Mutations in a nanobody modelled against a NifX-family protein

The nanobody covers a surface where a helix rich in basic residues lies beside an acidic loop and the edge of a β-sheet. The target is a predicted Fe-Mo cluster-binding protein of the NifX family from Gammaproteobacteria, or possibly one domain of it. All structures and binding effects described here come from computation, and none has been measured in the laboratory.

Target sequence: MKIAVTSQNRKTVTGHAGRCRRFWIYTVDGGEVADKTLLELSKEESFHDSDSNAPHPLDGVDVLLTGGMGPGLAQRMARKGTEAQVTSETDPDAAIKHYLDSRAG

Starting nanobody: QVQLVESGGGLVQAGGSLRLSCAASGRTESTRAYGWFRQAPGKERDIVAAINTRLGSTYYADSVKGRFTISRDNAKNTVYLQMNSLKPEDTAVYYCNAIYRVNDDGYYGDSWGQGTQVTVSS

A model of the two together, with the target as the first chain:
């Protein structure tokens, strides 16, 4: 499972996703974080500036966590089969832990 | 290639309920998500609800939250839309959609059903 977190400054969760160009990509295996890598988009690849019907670097992501998103982005994620959630966590690692805890039985 | 057949549409009074079904066939194992969309006359086709096949995560348009429920029966390859507390503004042709992975580069195709009419009278 791959989870993206908006993190424009690479330290905190970004409060809005549309123009965000930097994402921490967490690979989760067996409920545990196995890897964390930075994905950097060009300006044209941001959600705001990209064609919602075209292939996108984040299309392989199962979950998107962000500090905020508009209804257009929520629809775009749903149409691509990506779960999108707003998190109140400011630390990307904490956002991932909170998400994984909320899904654990 | 996934084929989709909708059923369960009809005429219902405001406040009533309907359950739509979408039977999926073909190469369904590559399907990433199923969705219900609707199109009223003169309007664009809008998403109503979606369900992710890997996580079971759901999405609902704000206009239907709390009234509509999307669900899936994996054994039957069938997706449902339970529509409660129907309003005249829900009147539309409802389409089932499947999104599937074409290749490992994140390219997706989609398939659409033929549509089923839902008419909600005052």
């Amino acid at each position: 499972m791959k989870i993206a977190v908006t993190s424009q400054n690479r330290k905190t969760v970004t409060g809005h996703a549309g123009r965000c160009r930097r994402f921490w990509i967490y690979t989760v295996d067996g409920g545990e974080v196995a890897d964390k890598t930075l994905l950097e988009l060009s300006k044209e690849e941001s959600f705001h500036d990209s064609d919602s019907n075209a292939p996108h670097p984040l299309d392989g992501v199962d979950v998107l966590l962000t500090g905020g998103m508009g209804p257009g982005l929520a629809q775009r994620m749903a149409r691509k089969g990506t779960e999108a959630q707003v998190t109140s966590e400011t630390d990307p690692d904490a956002a991932i832990k909170h998400y994984l805890d909320s899904r654990a039985g | 290639q996934v084929q989709l057949v909708e059923s369960g549409g009809g005429l219902v009074q405001a406040g009533g309920s309907l359950r739509l079904s979408c039977a999926a066939s073909g190469r369904t194992e590559s399907t990433r998500a199923y969705g219900w969309f609707r199109q009223a006359p003169g309007k664009e086709r809008d998403i109503v609800a979606a369900i992710n096949t890997r996580l079971g995560s759901t999405y609902y348009a704000d206009s239907v939250k709390g009234r509509f429920t999307i669900s899936r029966d994996n054994a039957k390859n069938t997706v449902y839309l339970q529509m409660n507390s129907l309003k005249p503004e829900d009147t539309a042709v409802y389409y089932c959609n499947a999104i599937y992975r074409v290749n490992d580069d994140g390219y997706y195709g989609d398939s659409w059903g033929q549509g089923t009419q839902v008419t909600v009278s005052s």

Numbering is sequential along each chain and follows no antibody scheme. In the starting model, binder R32 in CDR1 hydrogen-bonds to the target's loops. CDR2 spans target M1, D62, E83 and the helix carrying A78, the framework rests on target Q75 and R79, and CDR3 reaches target P55 and D59. Mutations are always in the binder, and each variant is compared with the baseline, the best design up to that point.

1. With L55N, predicted affinity falls sharply. The CDR2 leucine packs against target D62, whereas the asparagine variant yields no reliable model of the complex. The two side chains are similar in size, which suggests that this position needs nonpolar surface, even beside an acidic residue.

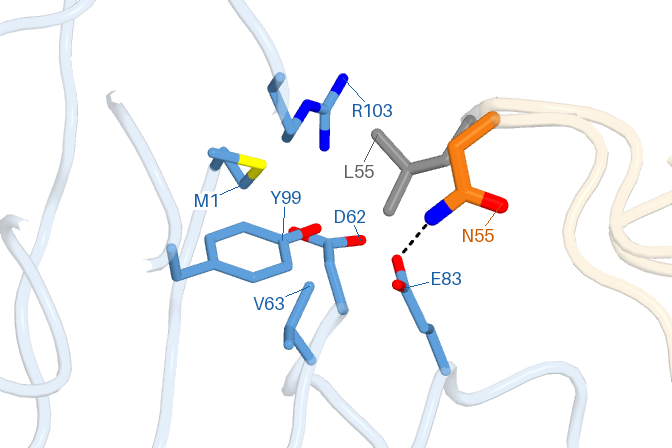
L55N near target M1, D62, V63 and E83, with the old side chain gray, the new one orange and target residues blue, as in all close-ups. Here and below, any dashes link polar atoms that lie close in one sampled model; the discussion ignores those that don't recur across predictions.

2. R32K+Y59T is predicted to be very harmful. In the baseline, binder R32 hydrogen-bonds to target T82 and the backbone of D59, V61 and K80, while binder Y59 in CDR2 lies on target A74, Q75 and A78. The variant cannot be placed with confidence. Lysine lacks arginine's broad array of hydrogen-bond donors and threonine lacks the ring, so either loss could be responsible.

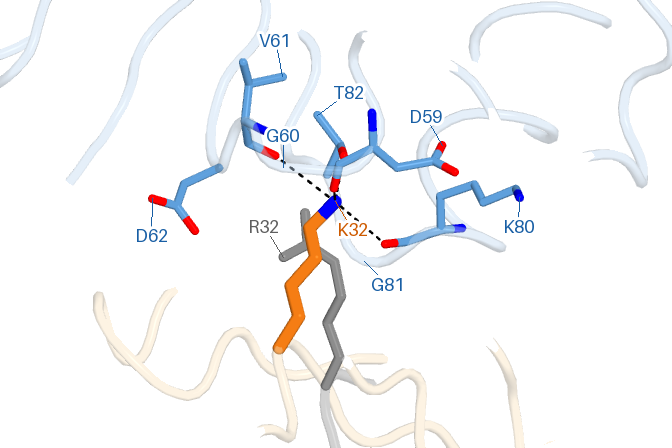
R32K beside target D59, V61, K80 and T82.

3. R32S+G106Y underperforms badly in silico. No dependable binding mode remains. Serine is probably too short to reach the target carbonyls that arginine engages, while tyrosine adds bulk where a CDR3 glycine only grazes target D59. The two effects cannot be separated.

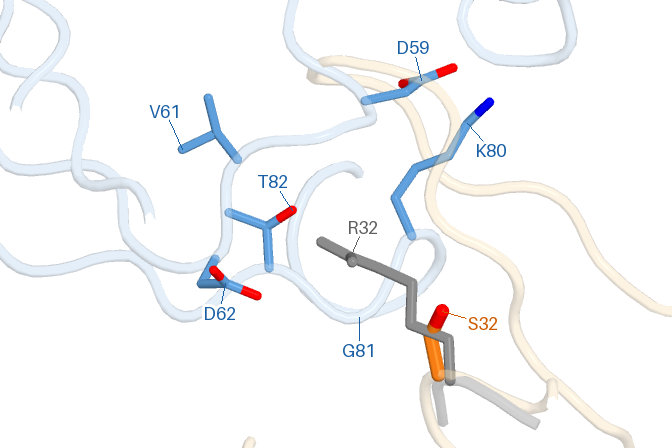
R32S with target D59, V61, K80 and T82.

4. Predicted affinity is lower with L55F. The ring packs on target E83 and R103 instead of D62. Binder R32 gains a hydrogen bond to the backbone of target G81, but binder S57 loses its hold on target E83 and binder Y107 leaves target P55. In this setting, the larger side chain seems to displace more than it adds.

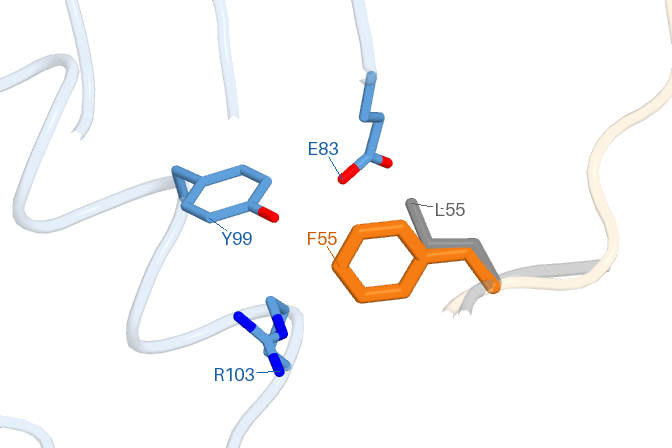
L55F next to target E83, Y99 and R103.

5. L55D+Y108F lowers predicted affinity steeply. The model no longer settles on a pose. Aspartate would put a negative charge near target D62 and E83, a plausible source of repulsion. Phenylalanine also removes the hydroxyl of binder Y108, a CDR3 residue that hydrogen-bonds to the backbone of target D59, so the cause is uncertain.

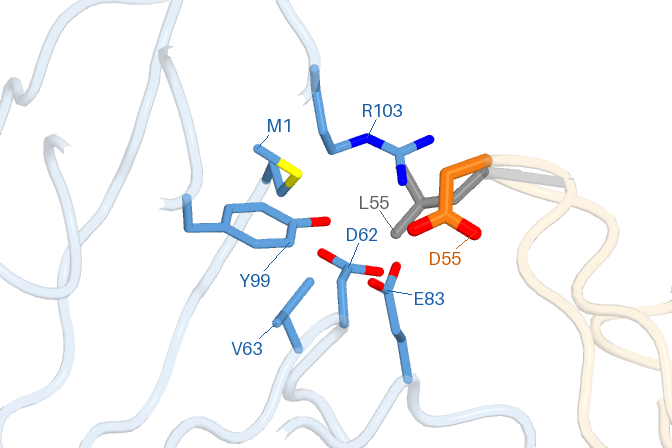
L55D among target M1, D62, V63 and E83.

6. Predicted affinity rises with R54K. Lysine keeps this CDR2 position's salt bridge and packing with target D62, and gives up the arginine's contact with target M1. The contacts offer no clear reason for the gain. R54K enters the baseline.

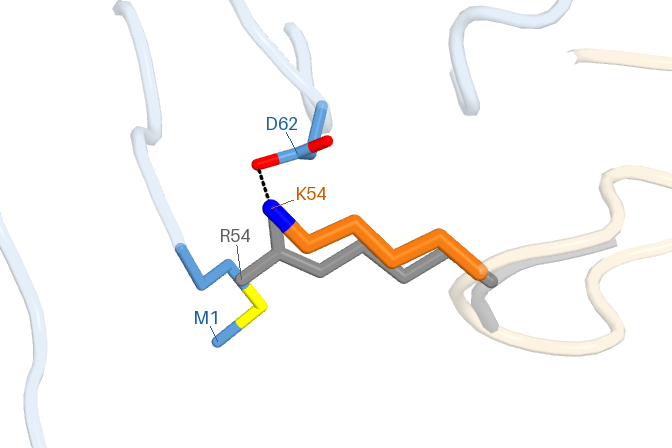
R54K alongside target M1 and D62.

7. For K54V+Y108F, predicted affinity is much lower. The complex is not modelled convincingly. Valine has neither the reach nor the charge that lysine offers target D62. However, Y108F also appears in variant 5, and its missing hydroxyl could contribute to both results.

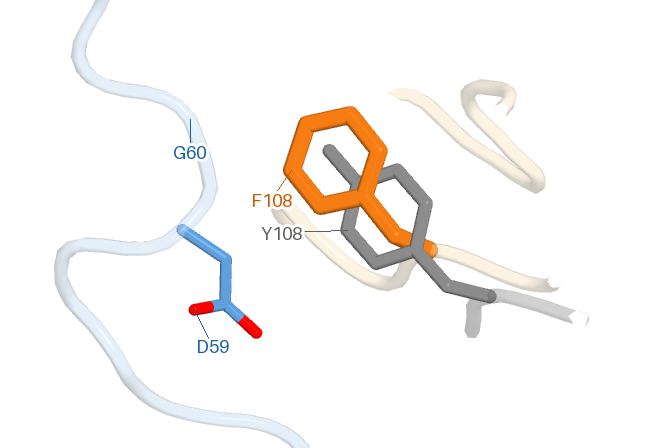
Y108F near target D59 and G60.

8. I99Y outperforms the baseline in silico. The CDR3 isoleucine touches target R79 and K80, while tyrosine packs on K80 alone, and binder A50 picks up contact with target A78. A flat ring may suit the long aliphatic stem of the target lysine. The baseline now carries R54K+I99Y.

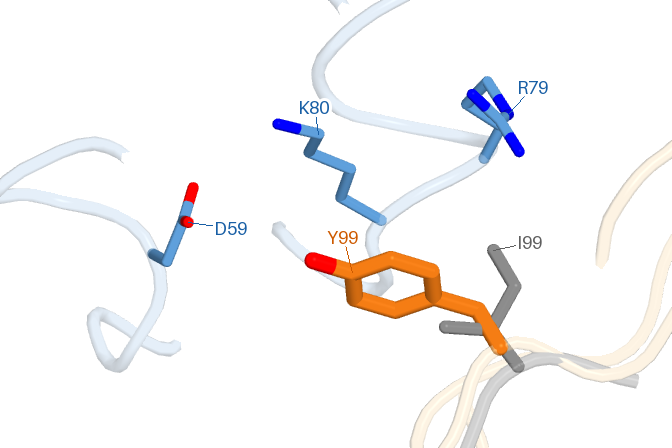
I99Y with target D59, R79 and K80.

9. A50Y+Y99R leaves predicted affinity about the same. Binder Y50 trades target A78 for packing and a hydrogen bond with R79. Binder R99 hydrogen-bonds to target N53 but sits near the like charge of R79, and binder Y107 and Y108 make new contacts with target A54, N53 and K80. Meanwhile, binder R32 loses a salt bridge with target D62 and hydrogen bonds to V61 and K80. Gains and losses apparently cancel, and neither mutation is kept.

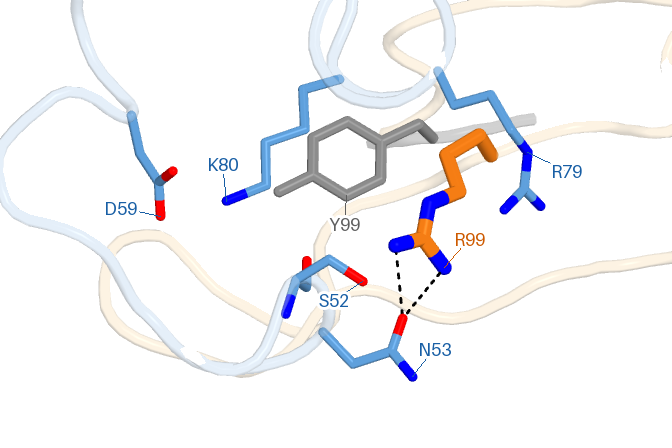
Y99R among target N53, D59, R79 and K80.

10. S57T is predicted to be harmless, with no real benefit. Threonine preserves the CDR2 serine's hydrogen bond and packing with target E83, as expected when the hydroxyl is retained. Binder L55 loses a contact with target M1, and serine stays in the baseline.

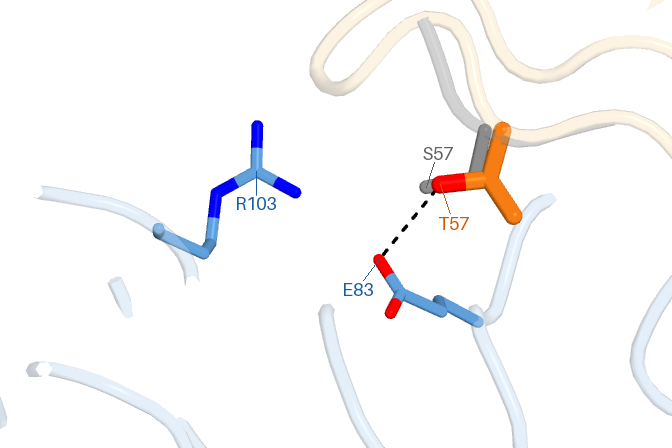
S57T beside target E83 and R103.

11. Predicted affinity is higher with L55F+Y107N. Leucine by now touches target M1, D62 and R103, and phenylalanine extends that packing to V63 and E83. Neither residue at binder position 107 makes lasting contact. Binder R32, K54 and Y108 add packing on target G81, M1 and G60, respectively, although K54 loses its salt bridge and binder S57 its packing on E83. Because L55F alone underperforms in variant 4, its value may depend on Y107N or on the mutations adopted in between. The baseline becomes R54K+L55F+I99Y+Y107N.

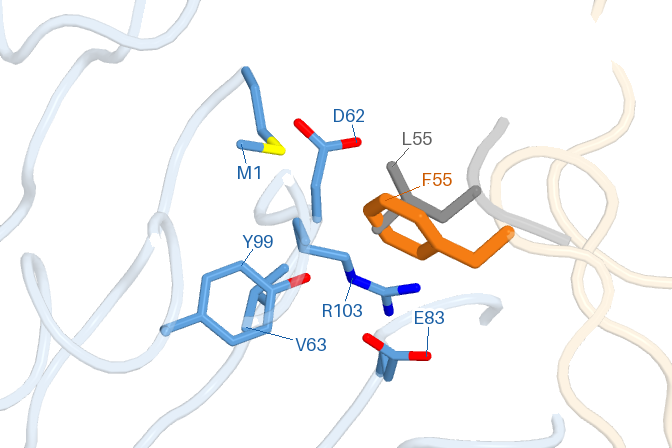
L55F amid target M1, D62, V63, E83 and R103.

12. Predicted affinity falls with R32N. Arginine here hydrogen-bonds to target T82 and the backbone of D59, V61, K80 and G81, and forms a salt bridge with D62. Asparagine merely brushes target K80 and G81. Binder K54 recovers its salt bridge but leaves target M1, and binder S57 loses its hydrogen bond. A short, neutral side chain evidently cannot tie the target's loops together.

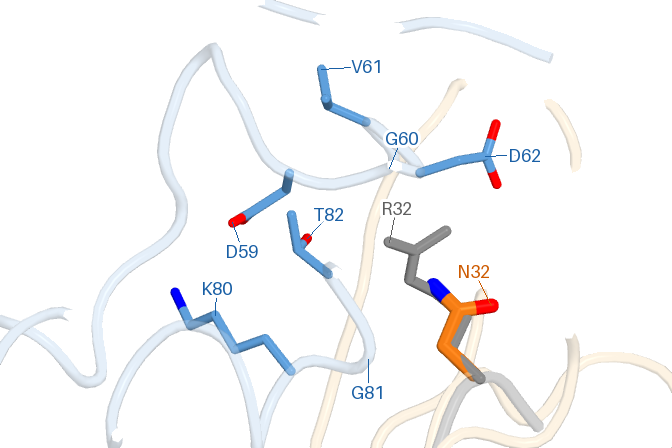
R32N facing target D59, V61, D62, K80, G81 and T82.

13. F55W+Y99W underperforms by a wide margin in silico. Binder W55 touches the same target residues as phenylalanine, and W99 adds target D59 to K80. Binder I47 gains target R79, but binder R32 loses its hydrogen bonds to target D59 and K80 and its packing on G60. One or both larger rings may be pushing the arginine out of register.

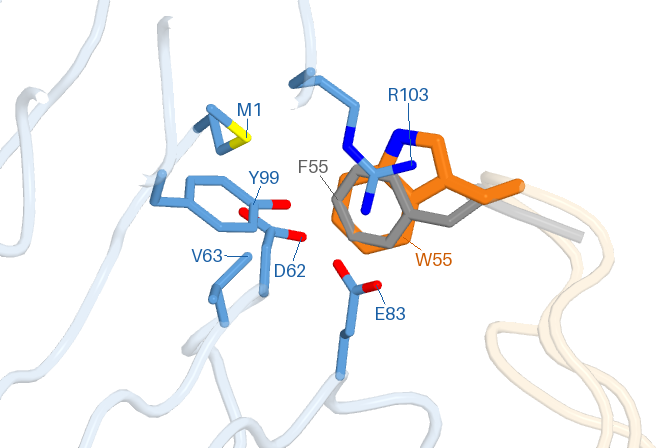
F55W among target M1, D62, V63, E83 and R103.

14. Y108K is predicted to be strongly harmful. Tyrosine rests on target D59 and G60, whereas lysine finds no stable partner despite the nearby acid. Binder R32, K54 and S57 lose contacts with target G60, M1 and E83, respectively. New framework packing on target R79 and a restored binder K54 salt bridge do not compensate. This loop appears to favor a ring over a complementary charge.

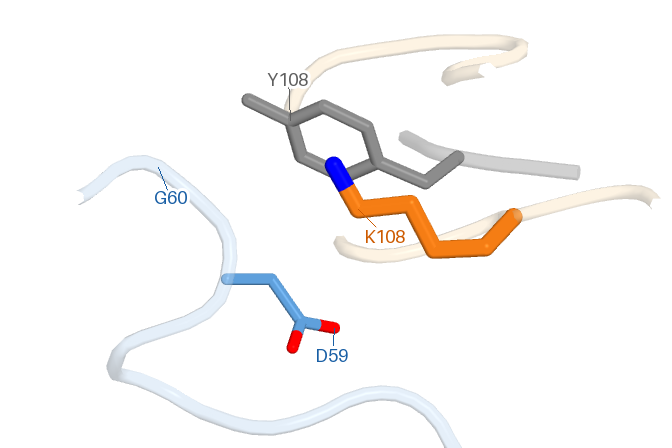
Y108K by target D59 and G60.

15. A33Y brings a large fall in predicted affinity. The CDR1 alanine lightly touches target A78 through G81, and with tyrosine no credible complex emerges. There is probably no room for a ring so close to the end of the target helix.

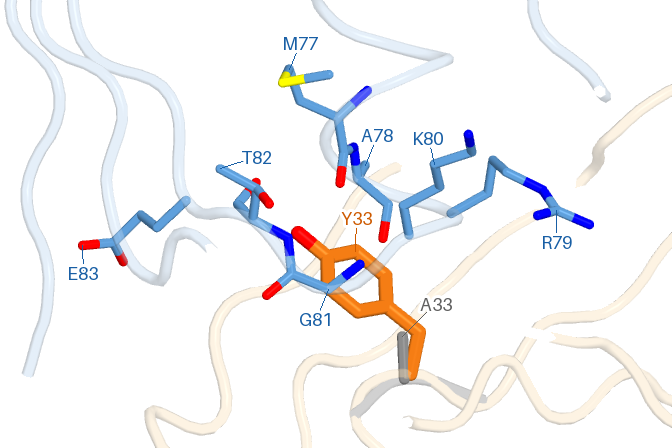
A33Y against target A78, R79, K80 and G81.

16. Predicted affinity is far lower for Y99E. The packing of binder Y99 on target K80 gives way to an undefined pose. Glutamate might be expected to pair with that lysine, but it removes the ring and may be repelled by nearby target D59.

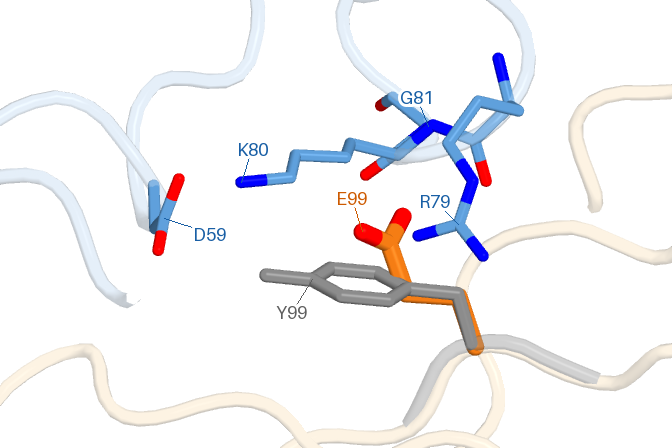
Y99E near target D59, R79 and K80.

17. R32L+A33V is predicted to do severe harm. Leucine cannot form arginine's side-chain hydrogen bonds and only skims target K80, while valine keeps alanine's faint contacts. Binder A50 loses target A78, and binder K54 loses M1 and D62. The missing arginine is the likelier cause, given variant 12, though crowding by valine is not excluded.

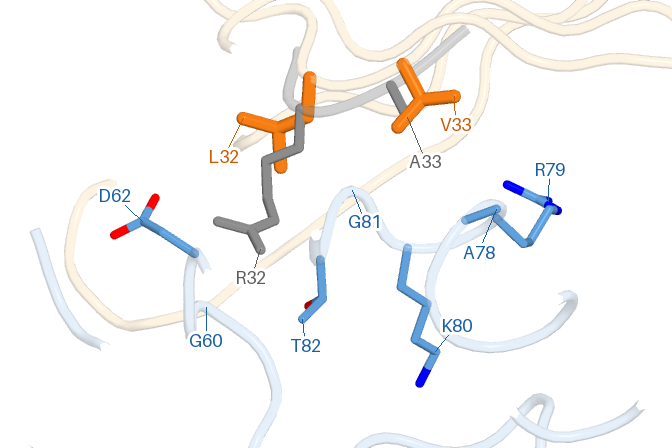
R32L+A33V with target D62, A78, K80, G81 and T82.

18. N52P underperforms in silico. The CDR2 asparagine hydrogen-bonds to the backbone of target G81, which proline, having no donor, scarcely touches. Binder Y59 gains a hydrogen bond to target Q75, but binder R32, A50 and K54 lose contacts with target D59, A78 and M1, respectively. Proline may also alter the shape of the loop.

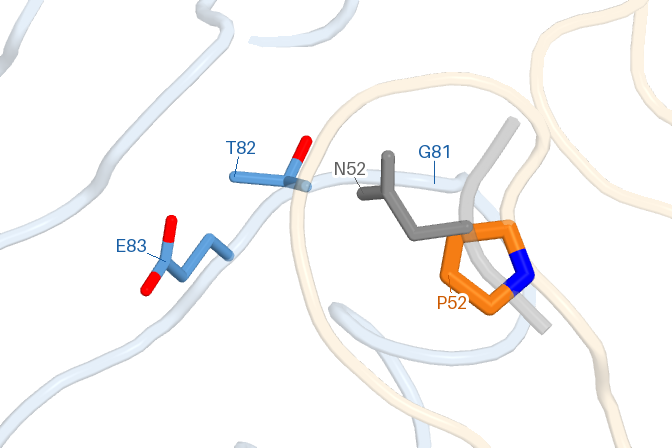
N52P beside target G81, T82 and E83.

19. With A50D, predicted affinity drops greatly. The CDR2 alanine packs on target A78, and aspartate leaves no trustworthy pose. Size alone is an unlikely explanation, since tyrosine is accommodated in variant 9. Burying a charge against a nonpolar patch is the more plausible cost.

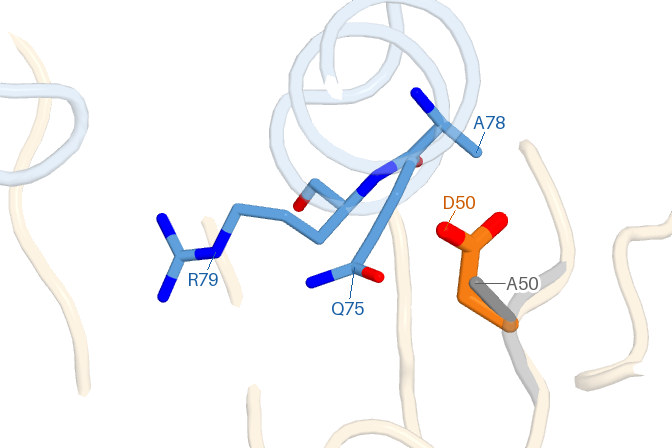
A50D near target Q75, A78 and R79.

The best design overall is variant 11, carrying R54K+L55F+I99Y+Y107N. Its predicted affinity is much higher than that of the starting nanobody, and its interface is modelled with confidence.

Final nanobody: QVQLVESGGGLVQAGGSLRLSCAASGRTESTRAYGWFRQAPGKERDIVAAINTKFGSTYYADSVKGRFTISRDNAKNTVYLQMNSLKPEDTAVYYCNAYYRVNDDGNYGDSWGQGTQVTVSS

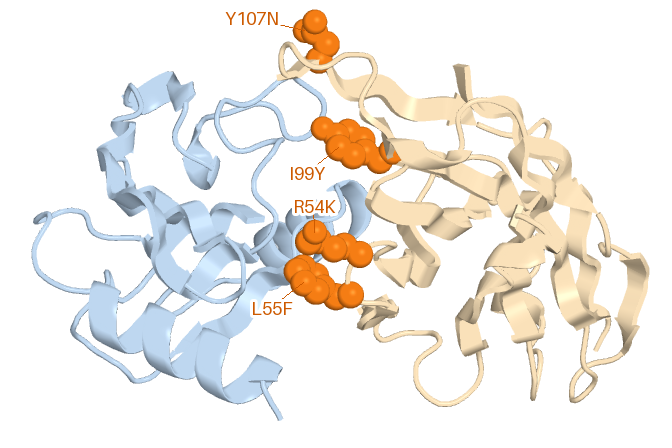
The final complex, with the target pale blue, the binder pale orange and the side chains that differ from the start as orange spheres.

Against this target, the predictions favor arginine at binder position 32, bridging the D59–D62 and K80–T82 loops. Every variant that replaces it underperforms. They also favor tyrosines at binder positions 99 and 108, lying on target K80 and on D59 and G60. In CDR2, they favor N52 for the backbone of target G81, lysine at 54 beside target D62, and serine or threonine at 57 for target E83. Position 55 prefers a nonpolar side chain, with phenylalanine favored only in the company of the other retained mutations, including N107.

Along the target helix, the favored design keeps a small residue at binder position 33 and alanine at 50. Binder I47 and Y59 cover target Q75, and binder D110 pairs with target R79, although none of these three is varied alone. The predictions argue against acids at binder positions 50 and 99, small polar residues at 55, proline at 52, lysine at 108, a ring at 33, and tryptophan at 55 and 99 together. A nearby opposite charge on the target is not, in these models, reason enough to give up good packing.